# Side-chain changes in a minibinder for ribosomal RNA large subunit methyltransferase H

The target is ribosomal RNA large subunit methyltransferase H from Oligoflexales.

Target sequence: MKIQIVKVGKPADKTYLQLAKKYETRLKSFCKLDSRILKAQDGVEKSTRDLLAKLDIDPTTLRPDPGHVIYTLDERGRNFSSPDLAKTLRTSIDDGRVKTVSFVIGGPYGVPEELKKASQHVWSLSNAVFPSDMAWVMVWEQVYRASTIIRGTSYHHA

Starting binder sequence: QSISKEKRKIALELARFFEKLKGNDDYVLSEESPYNIIMDALGIDDEEEIKAAYKELLEEIKEQ

Co-folded model of the target and the binder:
Amino acid sequence: MKIQIVKVGKPADKTYLQLAKKYETRLKSFCKLDSRILKAQDGVEKSTRDLLAKLDIDPTTLRPDPGHVIYTLDERGRNFSSPDLAKTLRTSIDDGRVKTVSFVIGGPYGVPEELKKASQHVWSLSNAVFPSDMAWVMVWEQVYRASTIIRGTSYHHA
Amino acid sequence: QSISKEKRKIALELARFFEKLKGNDDYVLSEESPYNIIMDALGIDDEEEIKAAYKELLEEIKEQ
């Protein structure tokens, strides 16, 4: 199983990129990882088509794939506690059909409704709207934290 | 040993945002997540230095 973290749009500051890289490095001991930063497109329609294509989603069916579990980030979604995220991620690890788990952080147009339809989870970090760079870093930290819960290790700065 | 200007800028942006979120009852992230993210942004390993740096960030936020 591979974890994929997908961000639409380049980070505005290289320090956000460096911070996300720290969590990526820590998380590599847990699973195969793929970090993708997609180019922001001009306009909602282009952004939607590009994102669906990059995730291999058929725009005519928009159906969740049991082999590809998708978490889309949206303030109107479900709040996951760190143990809740660990539990749902553990379920995917234990399911032999799951090949990829993707976390998608939208750009200026947010995550399109089409992608949410194809997603098993719509995840809200809080009711407040996060800037995309901060949401991205928070997703990295939360996925890493969930991995430490699954392994039974202490999460600790050192 | 000094904190880079860019790292401190990002740590301050994060601290401002997390302070804004205090009192949001729908915020379900671990309270340690804000501290850990800021700690990683600053690159500080020592718990006492983190507390001091975080306090300085909070003071700067209040002065604005």

All structures and binding effects described here are computed predictions, and none has been measured.

## Round 1

Relative to the template (the best design so far, here the starting binder), Glu32 to Asp with Ile37 to Lys is predicted to bind far worse. In the binder's second helix, Glu32 forms a salt bridge with the target's Arg145, and Ile37 rests against its Met138 and Glu141. The variant cannot be placed reliably. A shortened acid or a charge in a packed site could be responsible.

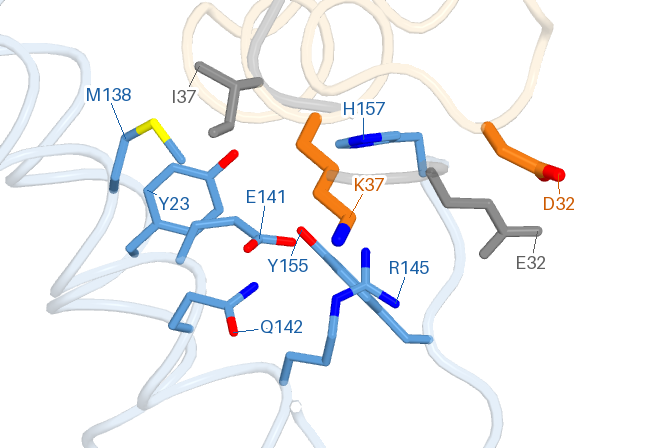
Ile37 to Lys and Glu32 to Asp, overlaid on the earlier pose near target Met138, Glu141 and Arg145, with old side chains gray, new ones orange and target residues blue. Each close-up shows one of several predicted models, with close polar atoms joined by dashes; a bond that most other predictions lack is treated as absent in the text.

## Round 2

The Asp40 to Trp variant is predicted to bind the target worse. Asp40, in the second helix, hydrogen-bonds to the target's Tyr23, makes a backbone hydrogen bond with Lys22 and pairs with Arg26. With tryptophan, no dependable binding mode emerges. This polar site seems to suit a small acid better than a bulky, uncharged ring.

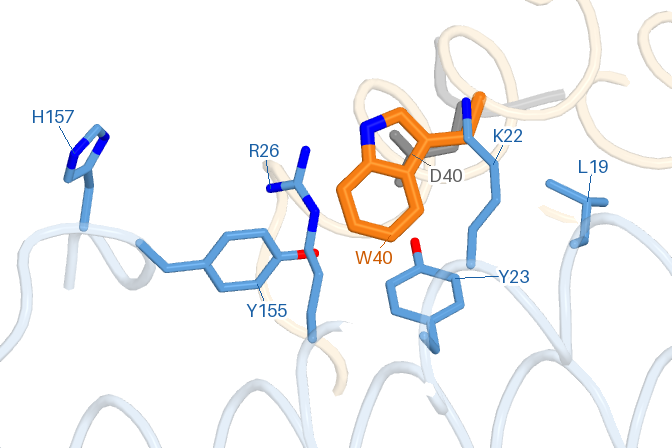
Asp40 to Trp beside target Lys22, Tyr23 and Arg26.

## Round 3

The predicted verdict on Lys9 to Tyr with Met39 to Lys is greatly reduced binding. Lys9, in the first helix, only grazes the target's Asp13, and Met39, in the second, has no lasting contact. Such sparse contacts do not explain why the variant lacks a convincing pose.

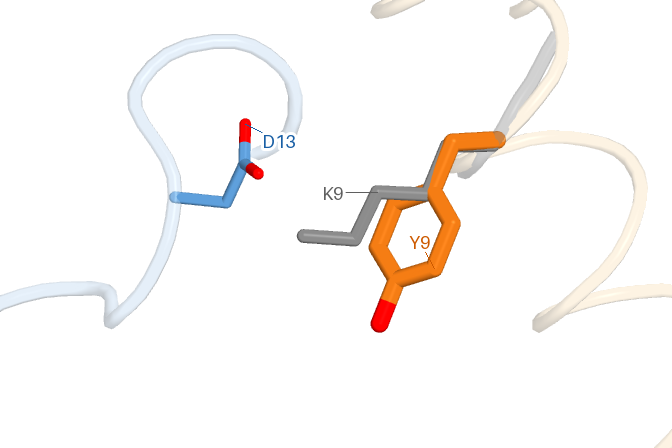
Lys9 to Tyr, overlaid on the earlier pose near target Asp13.

## Round 4

Should Asp26 to Ser be adopted, the target is expected to be held more tightly. In the loop after the first helix, Asp26 touches and hydrogen-bonds to the target's Asn127. Serine keeps both interactions, adds a hydrogen bond to that residue's backbone and makes a backbone hydrogen bond with target Asn79. Binder Asn24 now bonds to Asn127 too. The small hydroxyl plausibly lets the loop settle closer. This variant becomes the template.

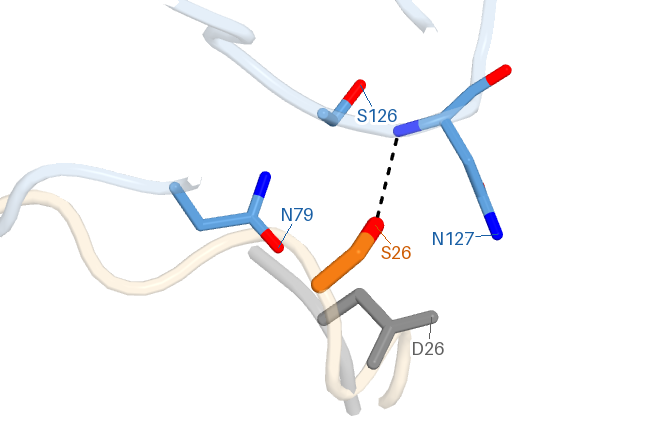
Asp26 to Ser near target Asn79, Ser126 and Asn127.

## Round 5

After Glu13 to Phe, Asn36 to Tyr and Asp40 to Leu, the predicted affinity is much lower. Glu13, in the first helix, only brushes the target, while Asn36, in the second, hydrogen-bonds to its Tyr155. Leucine cannot reproduce Asp40's salt bridge, which may contribute, but the variant has no reliable pose and the blame cannot be divided.

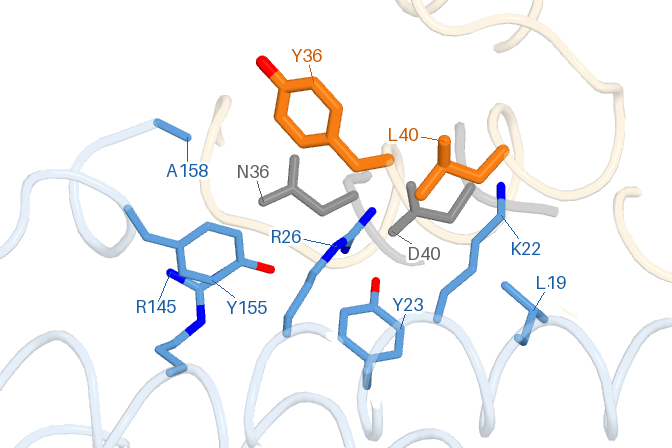
Asp40 to Leu and Asn36 to Tyr, overlaid on the earlier pose near target Tyr23, Arg26 and Tyr155.

## Round 6

Relative to the template, Glu6 to Ser with Leu14 to Phe is expected to bind about the same. Serine removes a like charge near the target's Asp13 and hydrogen-bonds to Thr15. In the first helix, Leu14 touches only target Met134, whereas phenylalanine also reaches Tyr16 and Val137. The binder's loop loses bonds to target Asn79 and Asn127, perhaps cancelling these gains. The template stays.

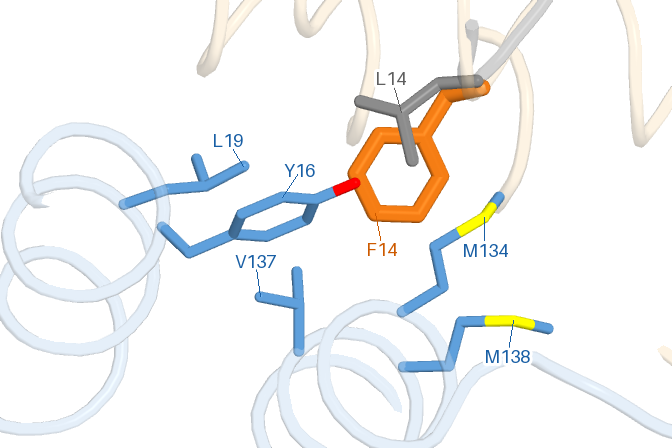
Leu14 to Phe among target Tyr16, Met134 and Val137.

## Round 7

The Ser30 to Asn variant is expected to bind the target worse. Ser30, in the loop, lies against the target's Arg145, while asparagine finds no stable partner. Contacts with target Asn79, Ser126 and Asn127 also go, suggesting that the larger side chain unsettles the loop.

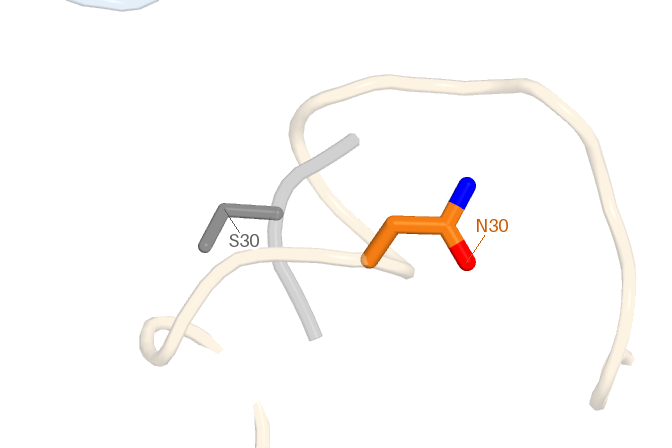
Ser30 to Asn, with the old binder overlaid on the new pose and no target residue near enough to draw.

## Round 8

The computed verdict on Phe17 to Tyr, Asn36 to Gln and Asp40 to Val is sharply reduced binding. Phe17, in the first helix, sits against the target's Phe130, Pro131 and Met134, a nonpolar patch where a hydroxyl may be unwelcome. Valine also removes the acid facing target Arg26. The pose is uncertain, and the effect of Gln36 cannot be separated out.

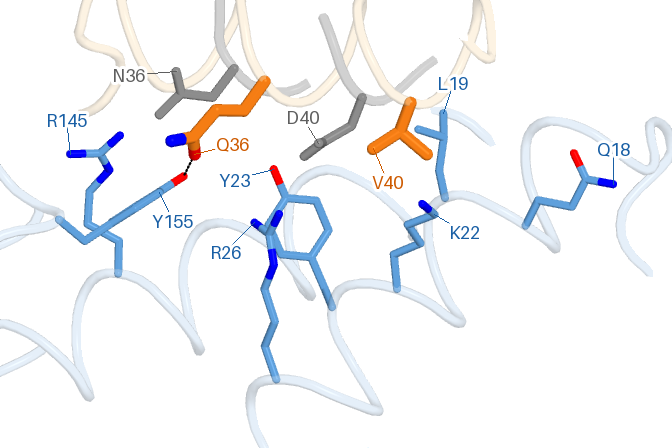
Asp40 to Val and Asn36 to Gln near target Tyr23, Arg26 and Tyr155.

## Round 9

Should Glu13 to Asp and Asn36 to Leu be adopted, the target is predicted to be held far more weakly. No trustworthy pose results. Leucine's side chain cannot replace Asn36's hydrogen bond to target Tyr155, and Glu13 has little contact to lose, so the contacts hardly account for so large a drop.

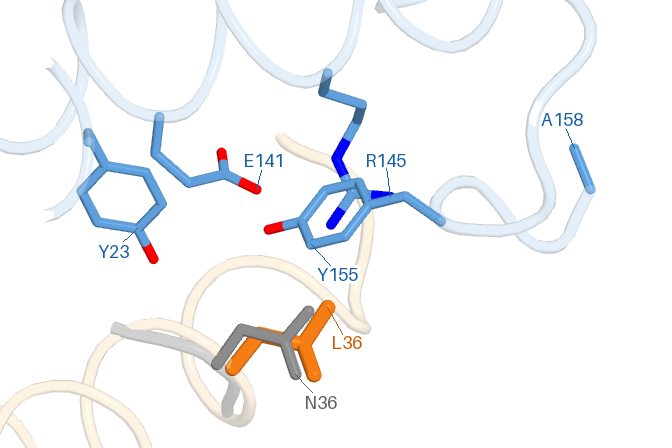
Asn36 to Leu near target Arg145 and Tyr155.

## Round 10

After Asp40 to Glu and Ala41 to Asp, the modelled affinity is much lower. Glutamate keeps the charge but lengthens the side chain, and aspartate puts a charge where Ala41 meets the target's hydrophobic Leu19. Either could explain why the variant finds no clear pose.

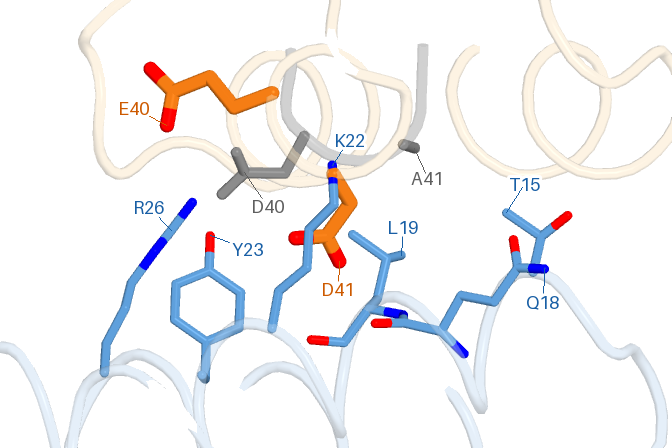
Asp40 to Glu and Ala41 to Asp, overlaid on the earlier pose near target Leu19, Tyr23 and Arg26.

## Round 11

Relative to the template, Leu29 to Glu with Glu32 to Arg is predicted to bind worse. The loop's Leu29 leans on the target's Gln142, a contact that glutamate loses. Arg32 gives up the salt bridge to target Arg145 and only skims it and His157, as one would expect when like charges meet.

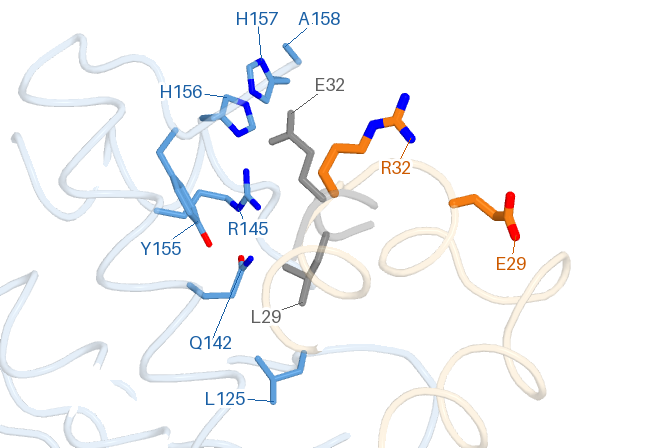
Glu32 to Arg and Leu29 to Glu near target Gln142, Arg145 and His157.

## Round 12

The variant with Phe17 to Tyr and Ser33 to Tyr is predicted to bind far worse. Ser33, in the second helix, hydrogen-bonds to the target's Glu141, Gln142 and Arg145, and a ring may not fit among them. No pose is dependable. Tyr17 also appears in round 8, but neither round tests it alone.

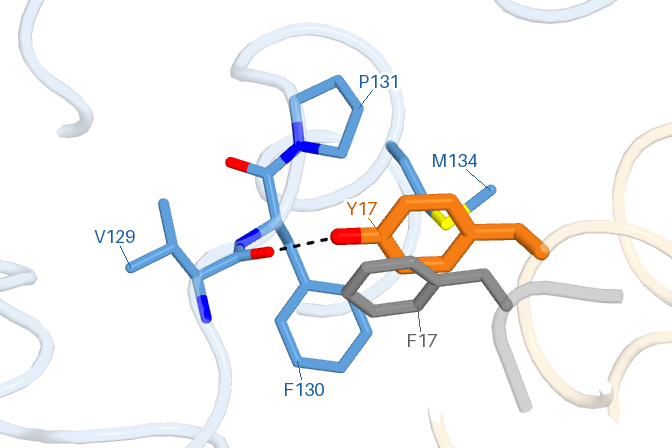
Phe17 to Tyr against target Phe130, Pro131 and Met134.

## Round 13

The predicted verdict on Ile10 to Val with Leu14 to Phe is improved binding. In the first helix, valine keeps isoleucine's contacts with the target's Thr15 and Tyr16 but leaves Asp13. Phe14 extends leucine's reach from target Met134 to Tyr16, Val137 and Met138. Since Phe14 brings no net gain in round 6, its context seems to matter, and the smaller valine may help it settle. Both mutations enter the template.

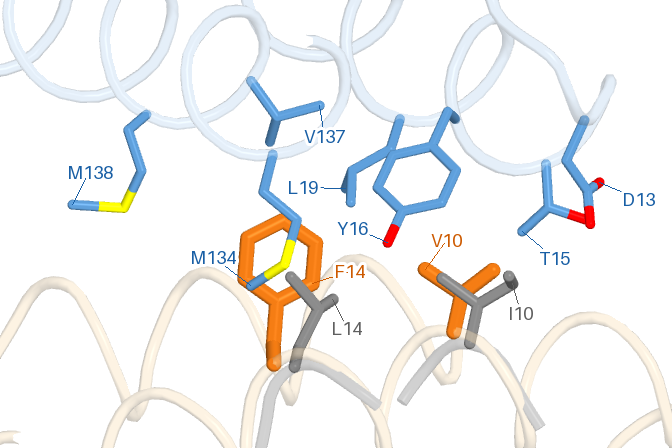
Leu14 to Phe and Ile10 to Val near target Thr15, Tyr16, Met134, Val137 and Met138.

## Round 14

Should Val28 to Gly and Glu32 to Asn be adopted, the target is expected to be held more weakly. The loop's Val28 covers the target's Asn79, Phe80 and Ser81, while glycine offers only a backbone hydrogen bond to Leu125. Asn32 reduces the salt bridge with target Arg145 to a hydrogen bond and loses His157. Both losses plausibly count.

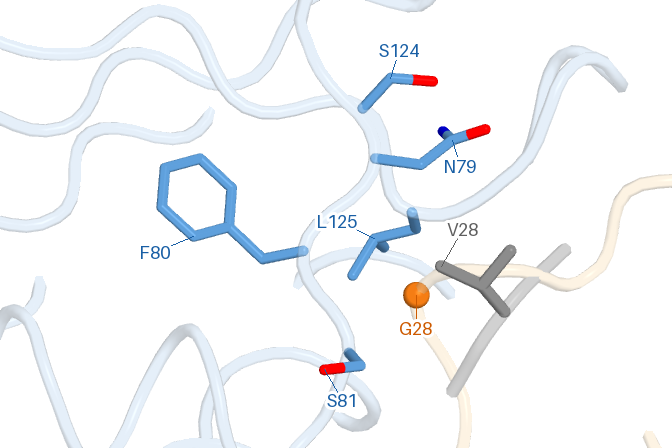
Val28 to Gly near target Asn79, Phe80, Ser81 and Leu125.

## Round 15

After Glu13 to Gln, Glu32 to Met and Ser33 to Asn, the computed affinity is lower. Gln13 keeps the hydrogen bond that Glu13 now makes to the target's Tyr16. Met32 trades Arg145 and His157 for packing against Met138 and Gln142, and Asn33 loses all of serine's hydrogen bonds. The new packing apparently does not repay the polar losses.

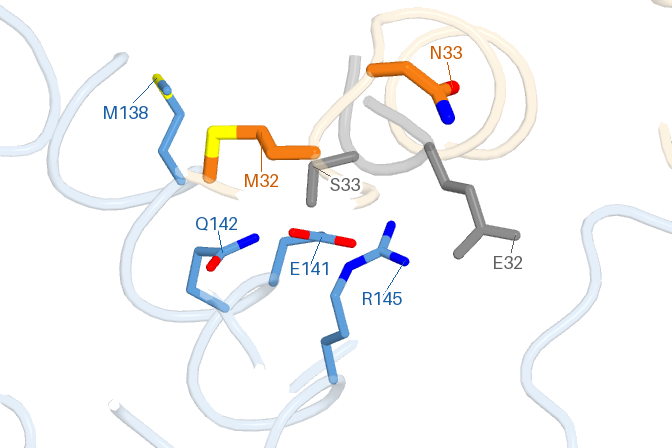
Glu32 to Met and Ser33 to Asn near target Met138, Glu141, Gln142 and Arg145, with the old binder overlaid on the new pose.

## Round 16

Relative to the template, Phe18 to Pro is expected to bind far worse. Phe18 presses against the target's Phe130 and Met138, and without it the binder cannot be placed with confidence. Proline removes the aromatic surface and, lacking an amide hydrogen, may also distort the first helix.

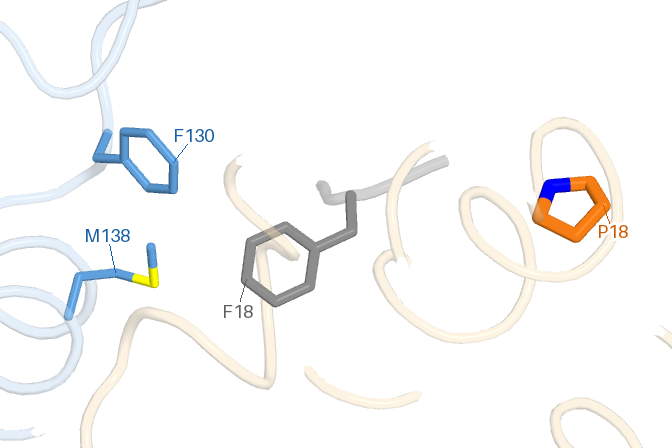
Phe18 to Pro, overlaid on the earlier pose near target Phe130 and Met138.

## Round 17

The variant with Lys7 to Glu and Leu21 to Arg is predicted to bind worse. Both sit in the first helix. Position 7 only grazes the target's Thr15 with either residue. Arg21 abandons leucine's contact with target Phe130 for Ala128, so lost hydrophobic packing is the likelier cause.

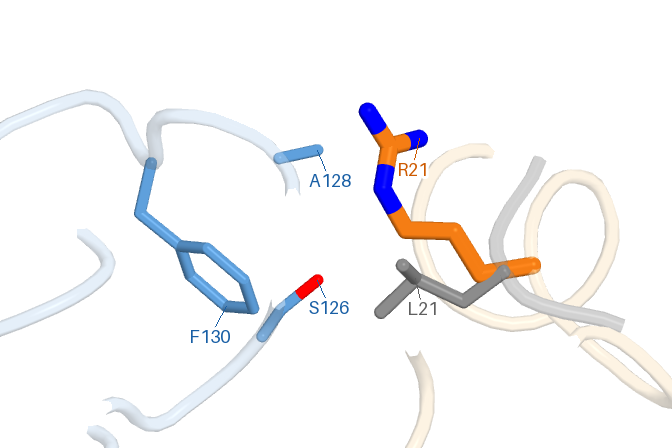
Leu21 to Arg near target Ala128 and Phe130.

## Round 18

The computed verdict on Glu13 to Asn, Tyr27 to Phe and Asn36 to Gln is improved binding. Asn13 keeps the hydrogen bond to the target's Tyr16, and Gln36 lies against Tyr155 as asparagine does. In the loop, Phe27 retains tyrosine's contact with target Ser126 and adds Met138, which may suit a ring without a hydroxyl. Binder Glu32 also gains a hydrogen bond to target His156. No mutation can be credited alone, and all are carried forward.

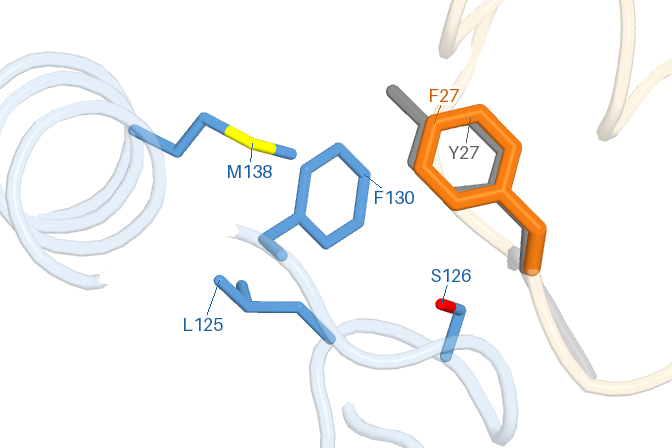
Tyr27 to Phe near target Ser126, Phe130 and Met138.

## What the target wants from a binder

The round 18 design is the best overall and is predicted to bind far better than the starting binder. It carries Val10, Asn13, Phe14, Ser26, Phe27 and Gln36.

Final binder sequence: QSISKEKRKVALNFARFFEKLKGNDSFVLSEESPYQIIMDALGIDDEEEIKAAYKELLEEIKEQ

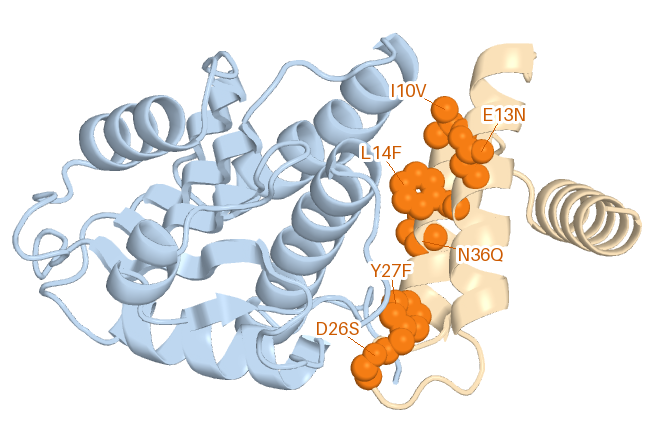
The final complex, with the target pale blue, the binder pale orange and the changed side chains as orange spheres.

The predictions favor a hydrophobic face over the target's Tyr16, Phe130, Met134 and Met138, supplied by binder Val10, Phe14, Phe17, Phe18, Leu21, Phe27 and Ile37. In the loop, they favor small serines at 26 and 30, with Val28 and Leu29 kept for packing.

Along the second helix, they favor well-matched polar groups: Glu32 for target Arg145, Ser33 for Glu141, Gln142 and Arg145, and Asp40 for Lys22, Tyr23 and Arg26. Positions 13 and 36 accept amide side chains.

Every variant that replaces binder Glu32, Ser33 or Asp40 is predicted to bind worse, although most carry other mutations too. With the same caution, the predictions advise against charges at packing positions 21, 29, 37 and 41 and a hydroxyl at 17. Proline at 18 and asparagine at 30 are each disfavored on their own.